# Side-chain changes in a minibinder against a Nocardia DUF3846 protein

The target is a DUF3846 domain-containing protein from Nocardia.

Target sequence: MHLPPHLPEHSFSLVIPPDGDMYPINLDPARALEQMYDHLDCRYVDVVRLTDRLDMWLDDEGMLRHWVNVPATSLAHLYGFTHQLYFGPVLLCSVDPDGNSIDLPAEIVGALRDRLRNATQQPYGNPNHT

Starting binder sequence: MKIISTKQLDDGLYAVFPEDDDGKIYTFLPDDDDNTIEGDVFLIDLKKMEVYRAKAKIDEDDNITIIEAEKISLSELNKLRR

Here is the predicted structure of the unmutated complex.
Amino acid sequence: MHLPPHLPEHSFSLVIPPDGDMYPINLDPARALEQMYDHLDCRYVDVVRLTDRLDMWLDDEGMLRHWVNVPATSLAHLYGFTHQLYFGPVLLCSVDPDGNSIDLPAEIVGALRDRLRNATQQPYGNPNHT
Amino acid sequence: MKIISTKQLDDGLYAVFPEDDDGKIYTFLPDDDDNTIEGDVFLIDLKKMEVYRAKAKIDEDDNITIIEAEKISLSELNKLRR
């Protein structure tokens, strides 16, 4: 799985649907939860704290209401969340010191791109493979 | 088709049990007849980023044996969602 090459360099949040056809959005602090309900097609949200600055939001009832999200589950696995599958579209975003969901800063986007790029090569076990 | 249950077979390897075409649920009841059941499952290998359509036997002790498996694409898996 790779991030689309034409995403903004910074200041976006990323929706990953089960088919992997990712797209960016911009969170409005005043409407973040409403945007989550809309983009995640859900009634209740839950969050997976992949890192202290990277959150993966999803439908709390995902298995009951949605299809398995292999791309999102594989991403969570890369961050050490290896014990379950995740369902439905997910939203990747950051968090500010006050706990508000915010768009990803450029350094987090860069780290995400690097981790996903390395994961594509993981079946070979050799990071120098070309 | 709906995903009714999942089972982790190994680190990063999951079996996903769909509802069958008749809307019946693949269920595993320890107190049922001691027959094994056979059914279609999907395997998701997170380490290899591979998905398989497979046929599995499930015995009365919840042991799963994969009889045959065919690699499929993520697009192919998602078409089964309906």

Every structure and outcome here is predicted, and nothing is measured.

## Ile37 to Leu and Leu74 to Phe

Q: What happens to predicted binding when the binder carries Ile37 to Leu and Leu74 to Phe?

A: It probably deteriorates. Leu74, on the binder's helix, rests against target Val70 and Pro71, while Ile37 in strand 3 has no lasting contact. The mutant cannot be placed reliably. The ring may be too bulky, but neither change is tested alone.

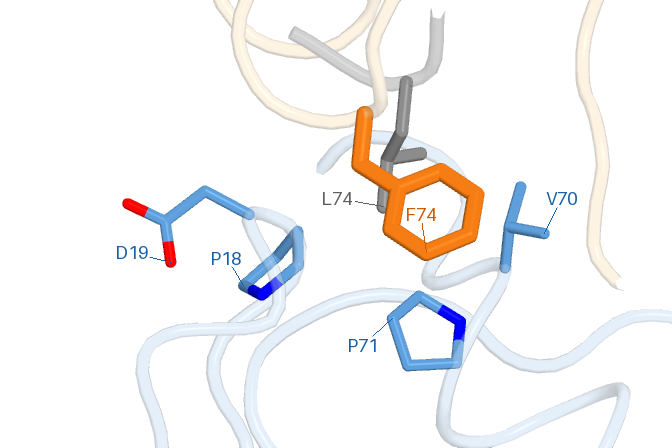
Leu74 to Phe, with the old side chain gray, the new one orange, and target Pro18, Asp19, Val70 and Pro71 blue. Dashes in these pictures mark polar contacts in a single prediction; the text follows the consensus of the predictions, so the two can differ.

## Gln8 to Gly and Leu46 to Phe

Q: Gain, loss or no change from Gln8 to Gly with Leu46 to Phe?

A: A predicted loss. The binder's loop residue Leu46 lies against target Thr73, Ser74 and His77, and Gln8 grazes target Thr82 and His83. The mutant's position is uncertain. Phenylalanine might crowd the target helix, or glycine might loosen strand 1.

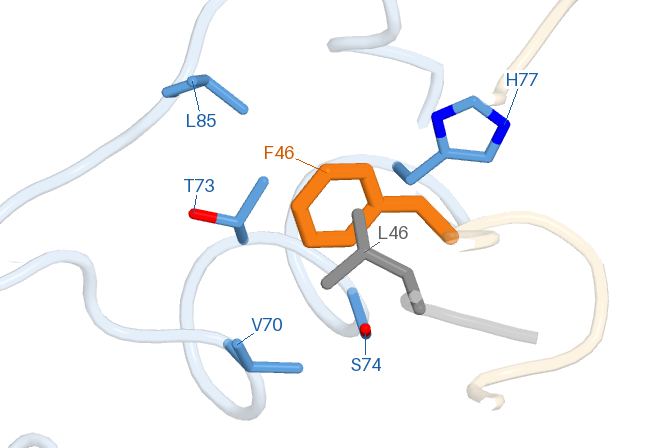
Leu46 to Phe near target Thr73, Ser74 and His77.

## Ile44 to Tyr and Leu74 to Ile

Q: Would Ile44 to Tyr with Leu74 to Ile likely compromise the binder's hold?

A: Yes, severely, by prediction. Ile44 in strand 3 meets target Val68 and Val70, and Leu74 covers target Val70 and Pro71. No dependable complex emerges. Tyrosine may be too large and polar for the valines, though Ile74 could contribute.

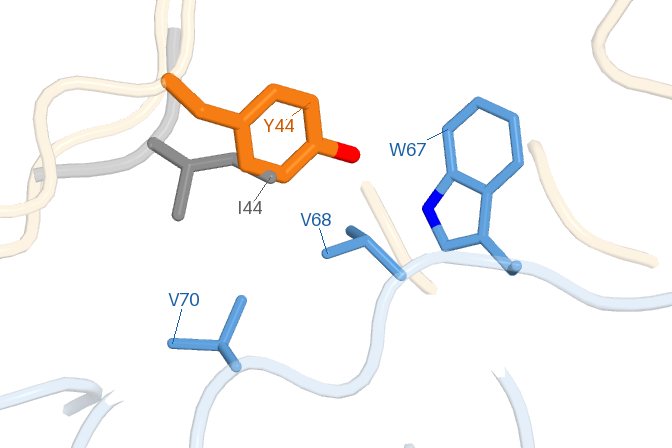
Ile44 to Tyr beside target Trp67, Val68 and Val70.

## Thr6 to Arg and Asn78 to Ala

Q: Does the mutant with Thr6 to Arg and Asn78 to Ala lose or gain affinity relative to the running best?

A: Neither is predicted, so the starting design stays. In strand 1, Arg6 touches target Leu85 as threonine does. On the helix, Ala78 gives up hydrogen bonds to target Trp67 and the Pro18 backbone. The binder shifts, and its Tyr14 stops resting on target Gln84. Perhaps in compensation, Phe42 reaches target Trp67 and the Leu46 backbone hydrogen-bonds to target Ser74.

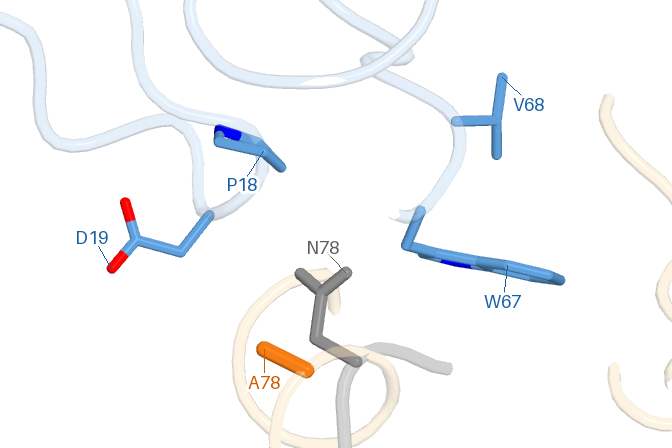
Asn78 to Ala near target Pro18, Asp19 and Trp67.

## Met49 to Ser and Arg81 to Leu

Q: Will Met49 to Ser with Arg81 to Leu let the binder engage more strongly?

A: No, weaker binding is expected. Met49 in strand 4 contacts target Ser74, and the helix's Arg81 lies against target Trp67. Shorter side chains may sacrifice that packing, but the mutant's placement is too doubtful to tell.

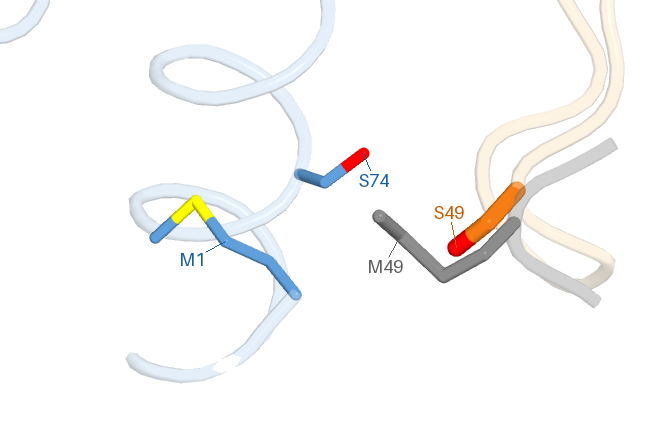
Met49 to Ser with target Met1 and Ser74.

## Asn78 to Phe

Q: What happens to modelled binding with Asn78 to Phe?

A: It probably deteriorates. Phenylalanine cannot reproduce asparagine's hydrogen bonds to target Pro18 and Trp67, and no clear binding arrangement appears. Since the alanine mutant tolerates losing those bonds, albeit alongside Arg6, bulk seems the likelier problem.

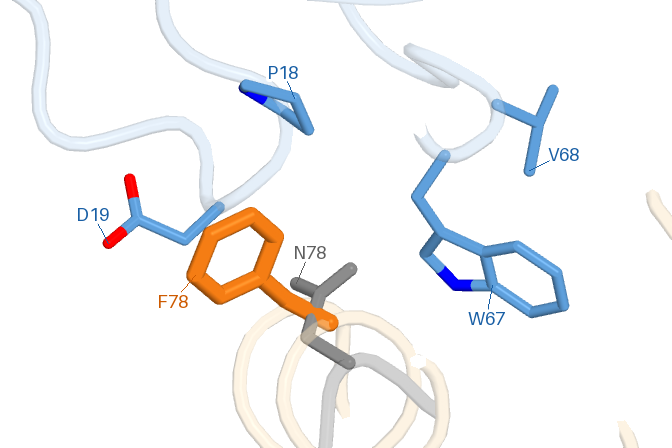
Asn78 to Phe beside target Pro18, Asp19 and Trp67.

## Ile44 to Phe and Arg81 to Met

Q: Gain, loss or no change from Ile44 to Phe with Arg81 to Met?

A: A computed loss. The changes replace Ile44, on target Val68 and Val70, and Arg81, on target Trp67, leaving the new contacts uncertain. Together with the tyrosine mutant, this suggests little room for a ring at 44, although Met81 may also matter.

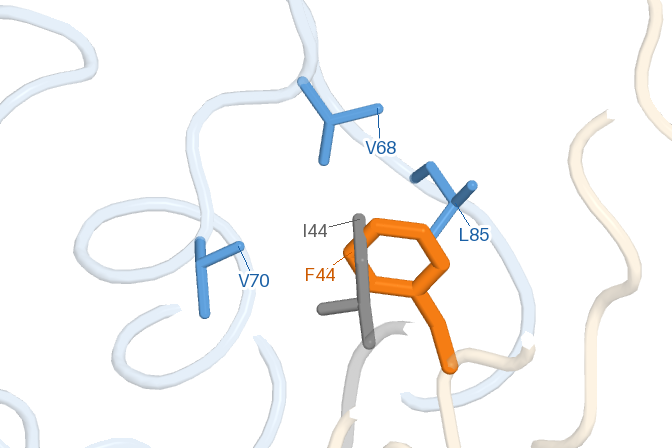
Ile44 to Phe near target Val68, Val70 and Leu85.

## Ile4 to Met and Ile44 to Glu

Q: Would Ile4 to Met with Ile44 to Glu likely compromise the hold?

A: Yes, a large loss is predicted. Ile4 in strand 1 only brushes target Met63, so suspicion falls on Glu44: burying a charge against target Val68 and Val70 should be costly. The mutant yields no trustworthy complex to confirm this.

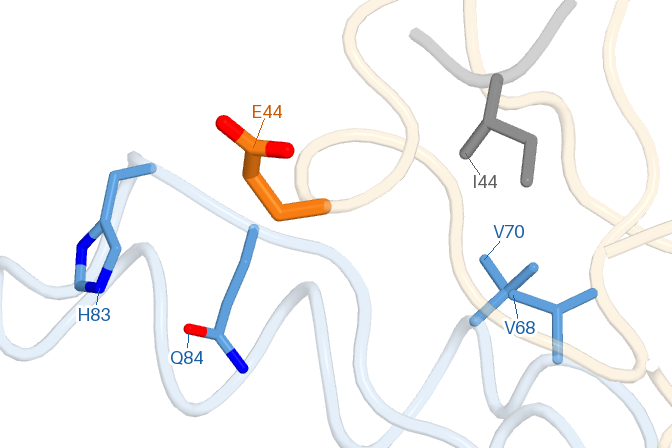
Ile44 to Glu, overlaid on the earlier design's pose, near target Val68 and Val70.

## Leu46 to Lys and Arg81 to Pro

Q: Does Leu46 to Lys with Arg81 to Pro lose or gain affinity against the running best?

A: It loses predicted affinity. Lysine puts a charge where leucine meets target Thr73, Ser74 and His77, while proline may distort the binder's helix beside target Trp67. Either could explain why the mutant finds no convincing fit.

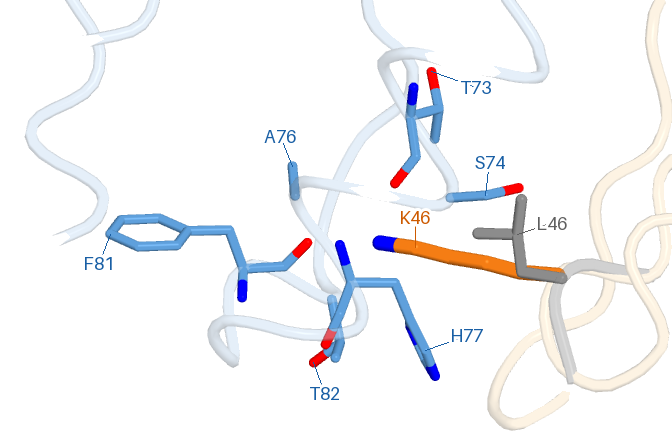
Leu46 to Lys, overlaid on the earlier design's pose, near target Thr73, Ser74 and His77.

## Lys48 to Asn

Q: Will Lys48 to Asn let the binder engage more strongly?

A: No, about as strongly in the model, and the starting design remains the running best. This loop lysine has no persistent contact and asparagine merely skims target Gln121 and Gln122, so the position appears peripheral.

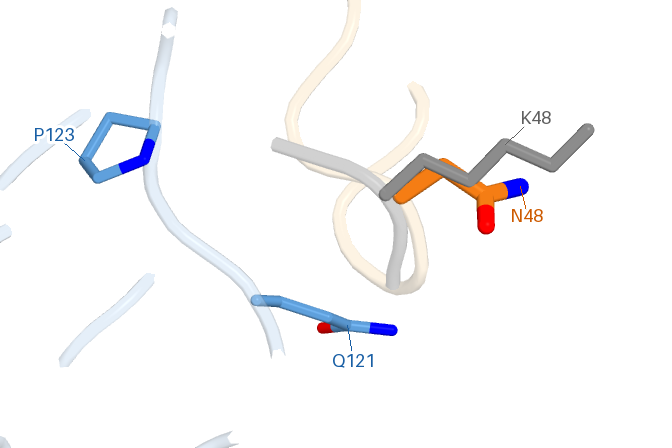
Lys48 to Asn with target Gln121 and Pro123.

## Tyr14 to Trp and Leu80 to Phe

Q: What happens to predicted binding with Tyr14 to Trp and Leu80 to Phe?

A: It probably improves greatly, and this mutant becomes the running best. In strand 2, Trp14 keeps tyrosine's packing against target His83, Gln84 and Leu85 but drops its hydrogen bonds to the Thr82 and Gln84 backbone. On the helix, Phe80 settles against target Trp67, which leucine scarcely reaches, and binder Phe42 joins it. Broader aromatic contact plausibly helps, though neither change can take sole credit.

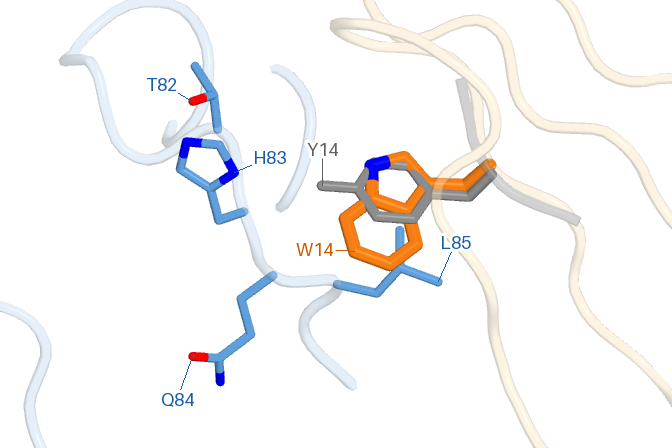
Tyr14 to Trp beside target Thr82, His83, Gln84 and Leu85.

## Asn78 to Gly

Q: Gain, loss or no change from Asn78 to Gly?

A: A predicted loss. In the running best, Asn78 leans on target Asp19, a contact glycine lacks. The binder shifts: its Arg81 leaves target Trp67, its Val16 arrives there, and its Met49 meets target Met1. Glycine may destabilize the helix in a way alanine would not.

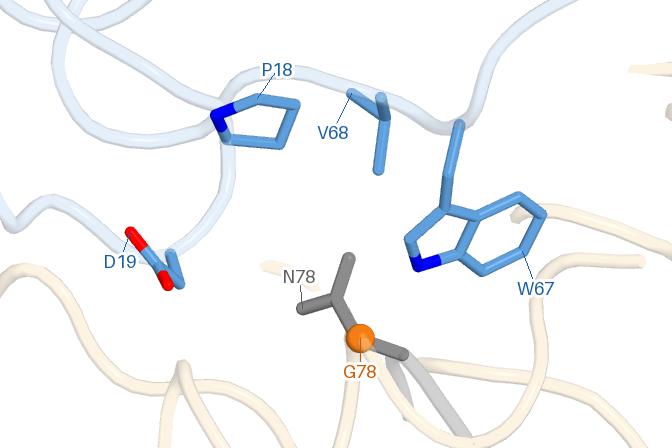
Asn78 to Gly near target Pro18, Asp19 and Trp67.

## Met49 to Thr

Q: Would Met49 to Thr likely compromise the hold?

A: Unlikely; the modelled hold tightens, and the change is kept. Met49 has no stable contact in the running best, whereas threonine nestles against target Met1 and Ser74 and hydrogen-bonds to that serine. Its compact, branched shape may suit this site.

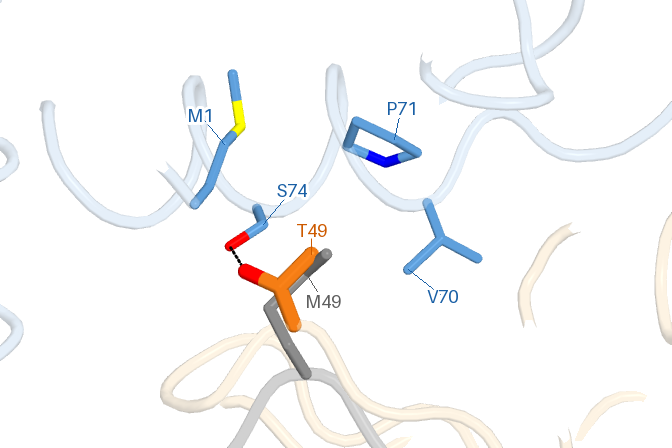
Met49 to Thr with target Met1, Val70 and Ser74.

## Thr49 to Val

Q: Does Thr49 to Val lose or gain affinity relative to the running best?

A: Neither, as computed, so threonine stays. Valine lacks the hydrogen bond and only brushes target Met1, Val70 and Ser74, while the binder's own Met1 leaves target Trp67. The branched shape common to threonine and valine, and absent from serine and methionine, may matter more than the hydroxyl.

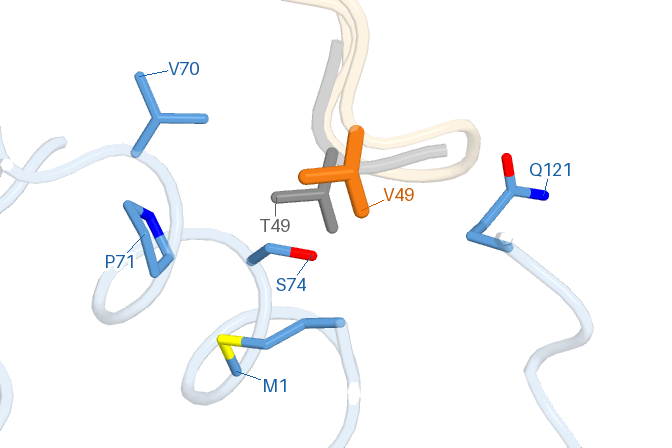
Thr49 to Val near target Met1, Val70 and Ser74.

## Ile44 to Trp

Q: Will Ile44 to Trp let the binder engage more strongly?

A: No, far less strongly by prediction. Isoleucine's fit against target Val68 and Val70 gives way to an unresolved arrangement. This lone change supports the inference from the tyrosine and phenylalanine mutants that rings are too big here.

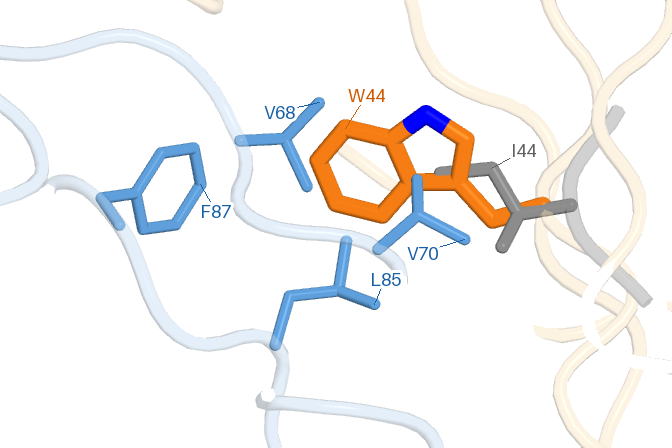
Ile44 to Trp, overlaid on the earlier design's pose, near target Val68, Val70, Leu85 and Phe87.

## Asp10 to Lys and Leu77 to Phe

Q: What happens to computed binding with Asp10 to Lys and Leu77 to Phe?

A: It probably improves, and both changes carry forward. On the helix, Phe77 retains leucine's packing and backbone hydrogen bond with target Trp67 and extends to target Val68 and Val70. Binder Thr49 also gains Val70, while binder Phe42 loses Trp67. Position 10 in strand 1 has no regular contact either way, so wider hydrophobic coverage is the likelier cause, though a charge effect remains possible.

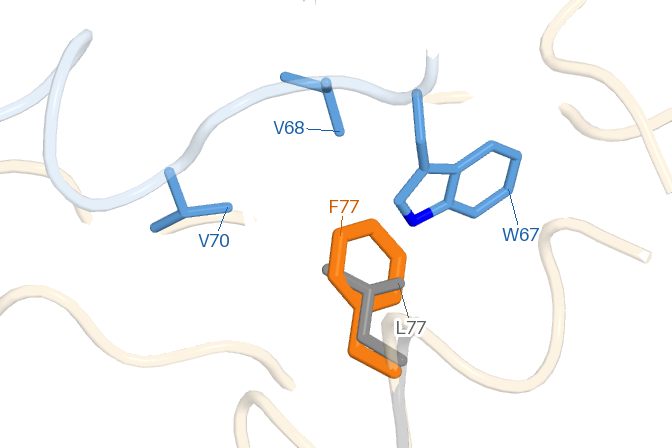
Leu77 to Phe beside target Trp67, Val68 and Val70.

## Asp11 to Thr

Q: Gain, loss or no change from Asp11 to Thr?

A: A large predicted loss. The binder's loop residue Asp11 hydrogen-bonds to target His77. Threonine loses that contact, and binder Gln8 loses its hydrogen bond to the target's Thr82 backbone. The carboxylate, a good partner for histidine, may anchor this polar region.

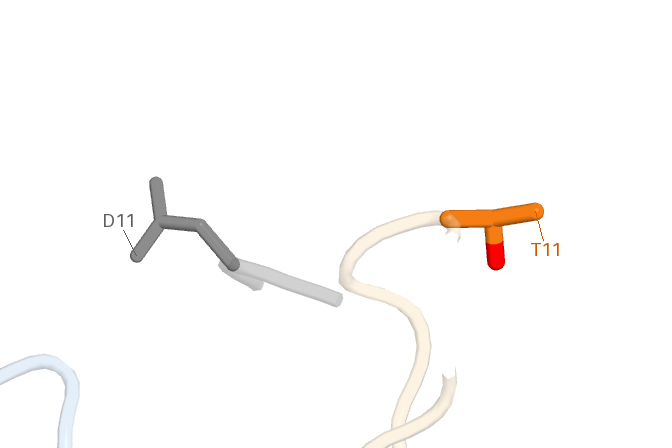
Asp11 to Thr, with the old binder overlaid on the new pose and no target residue close enough to draw.

## What this target wants from a binder

The best design overall carries Asp10 to Lys, Tyr14 to Trp, Met49 to Thr, Leu77 to Phe and Leu80 to Phe. Its interface is confidently modelled, and its predicted binding is far better than the starting design's.

Final binder sequence: MKIISTKQLKDGLWAVFPEDDDGKIYTFLPDDDDNTIEGDVFLIDLKKTEVYRAKAKIDEDDNITIIEAEKISLSEFNKFRR

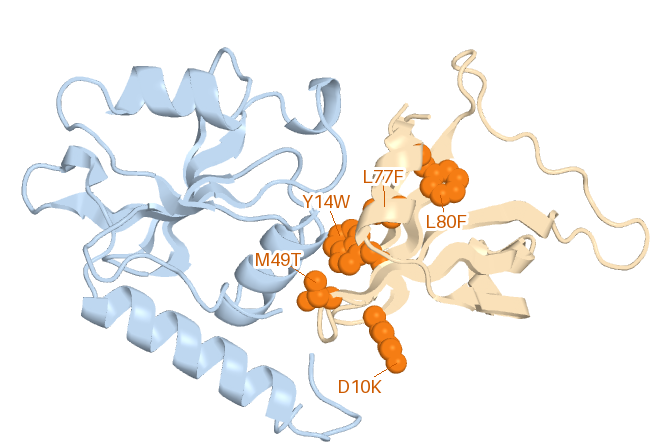
The final complex, with the target pale blue, the binder pale orange and side chains that differ from the start as orange spheres.

The predictions favor hydrophobic cover over target Trp67, Val68, Val70 and Pro71. The binder supplies it with aromatic rings at 77 and 80 and aliphatic Ile3, Ile44 and Leu74, with Arg81 also against Trp67. Nearby, they favor tryptophan at binder position 14 against target His83, Gln84 and Leu85, though all these rings are tested only in paired changes.

Around target Ser74 and His77, the preferred binder has leucine at 46, a small branched residue at 49 and a hydrogen-bonding aspartate at 11.

The predictions argue against rings or a negative charge at binder position 44, phenylalanine or glycine at 78, and trading Asp11 for threonine.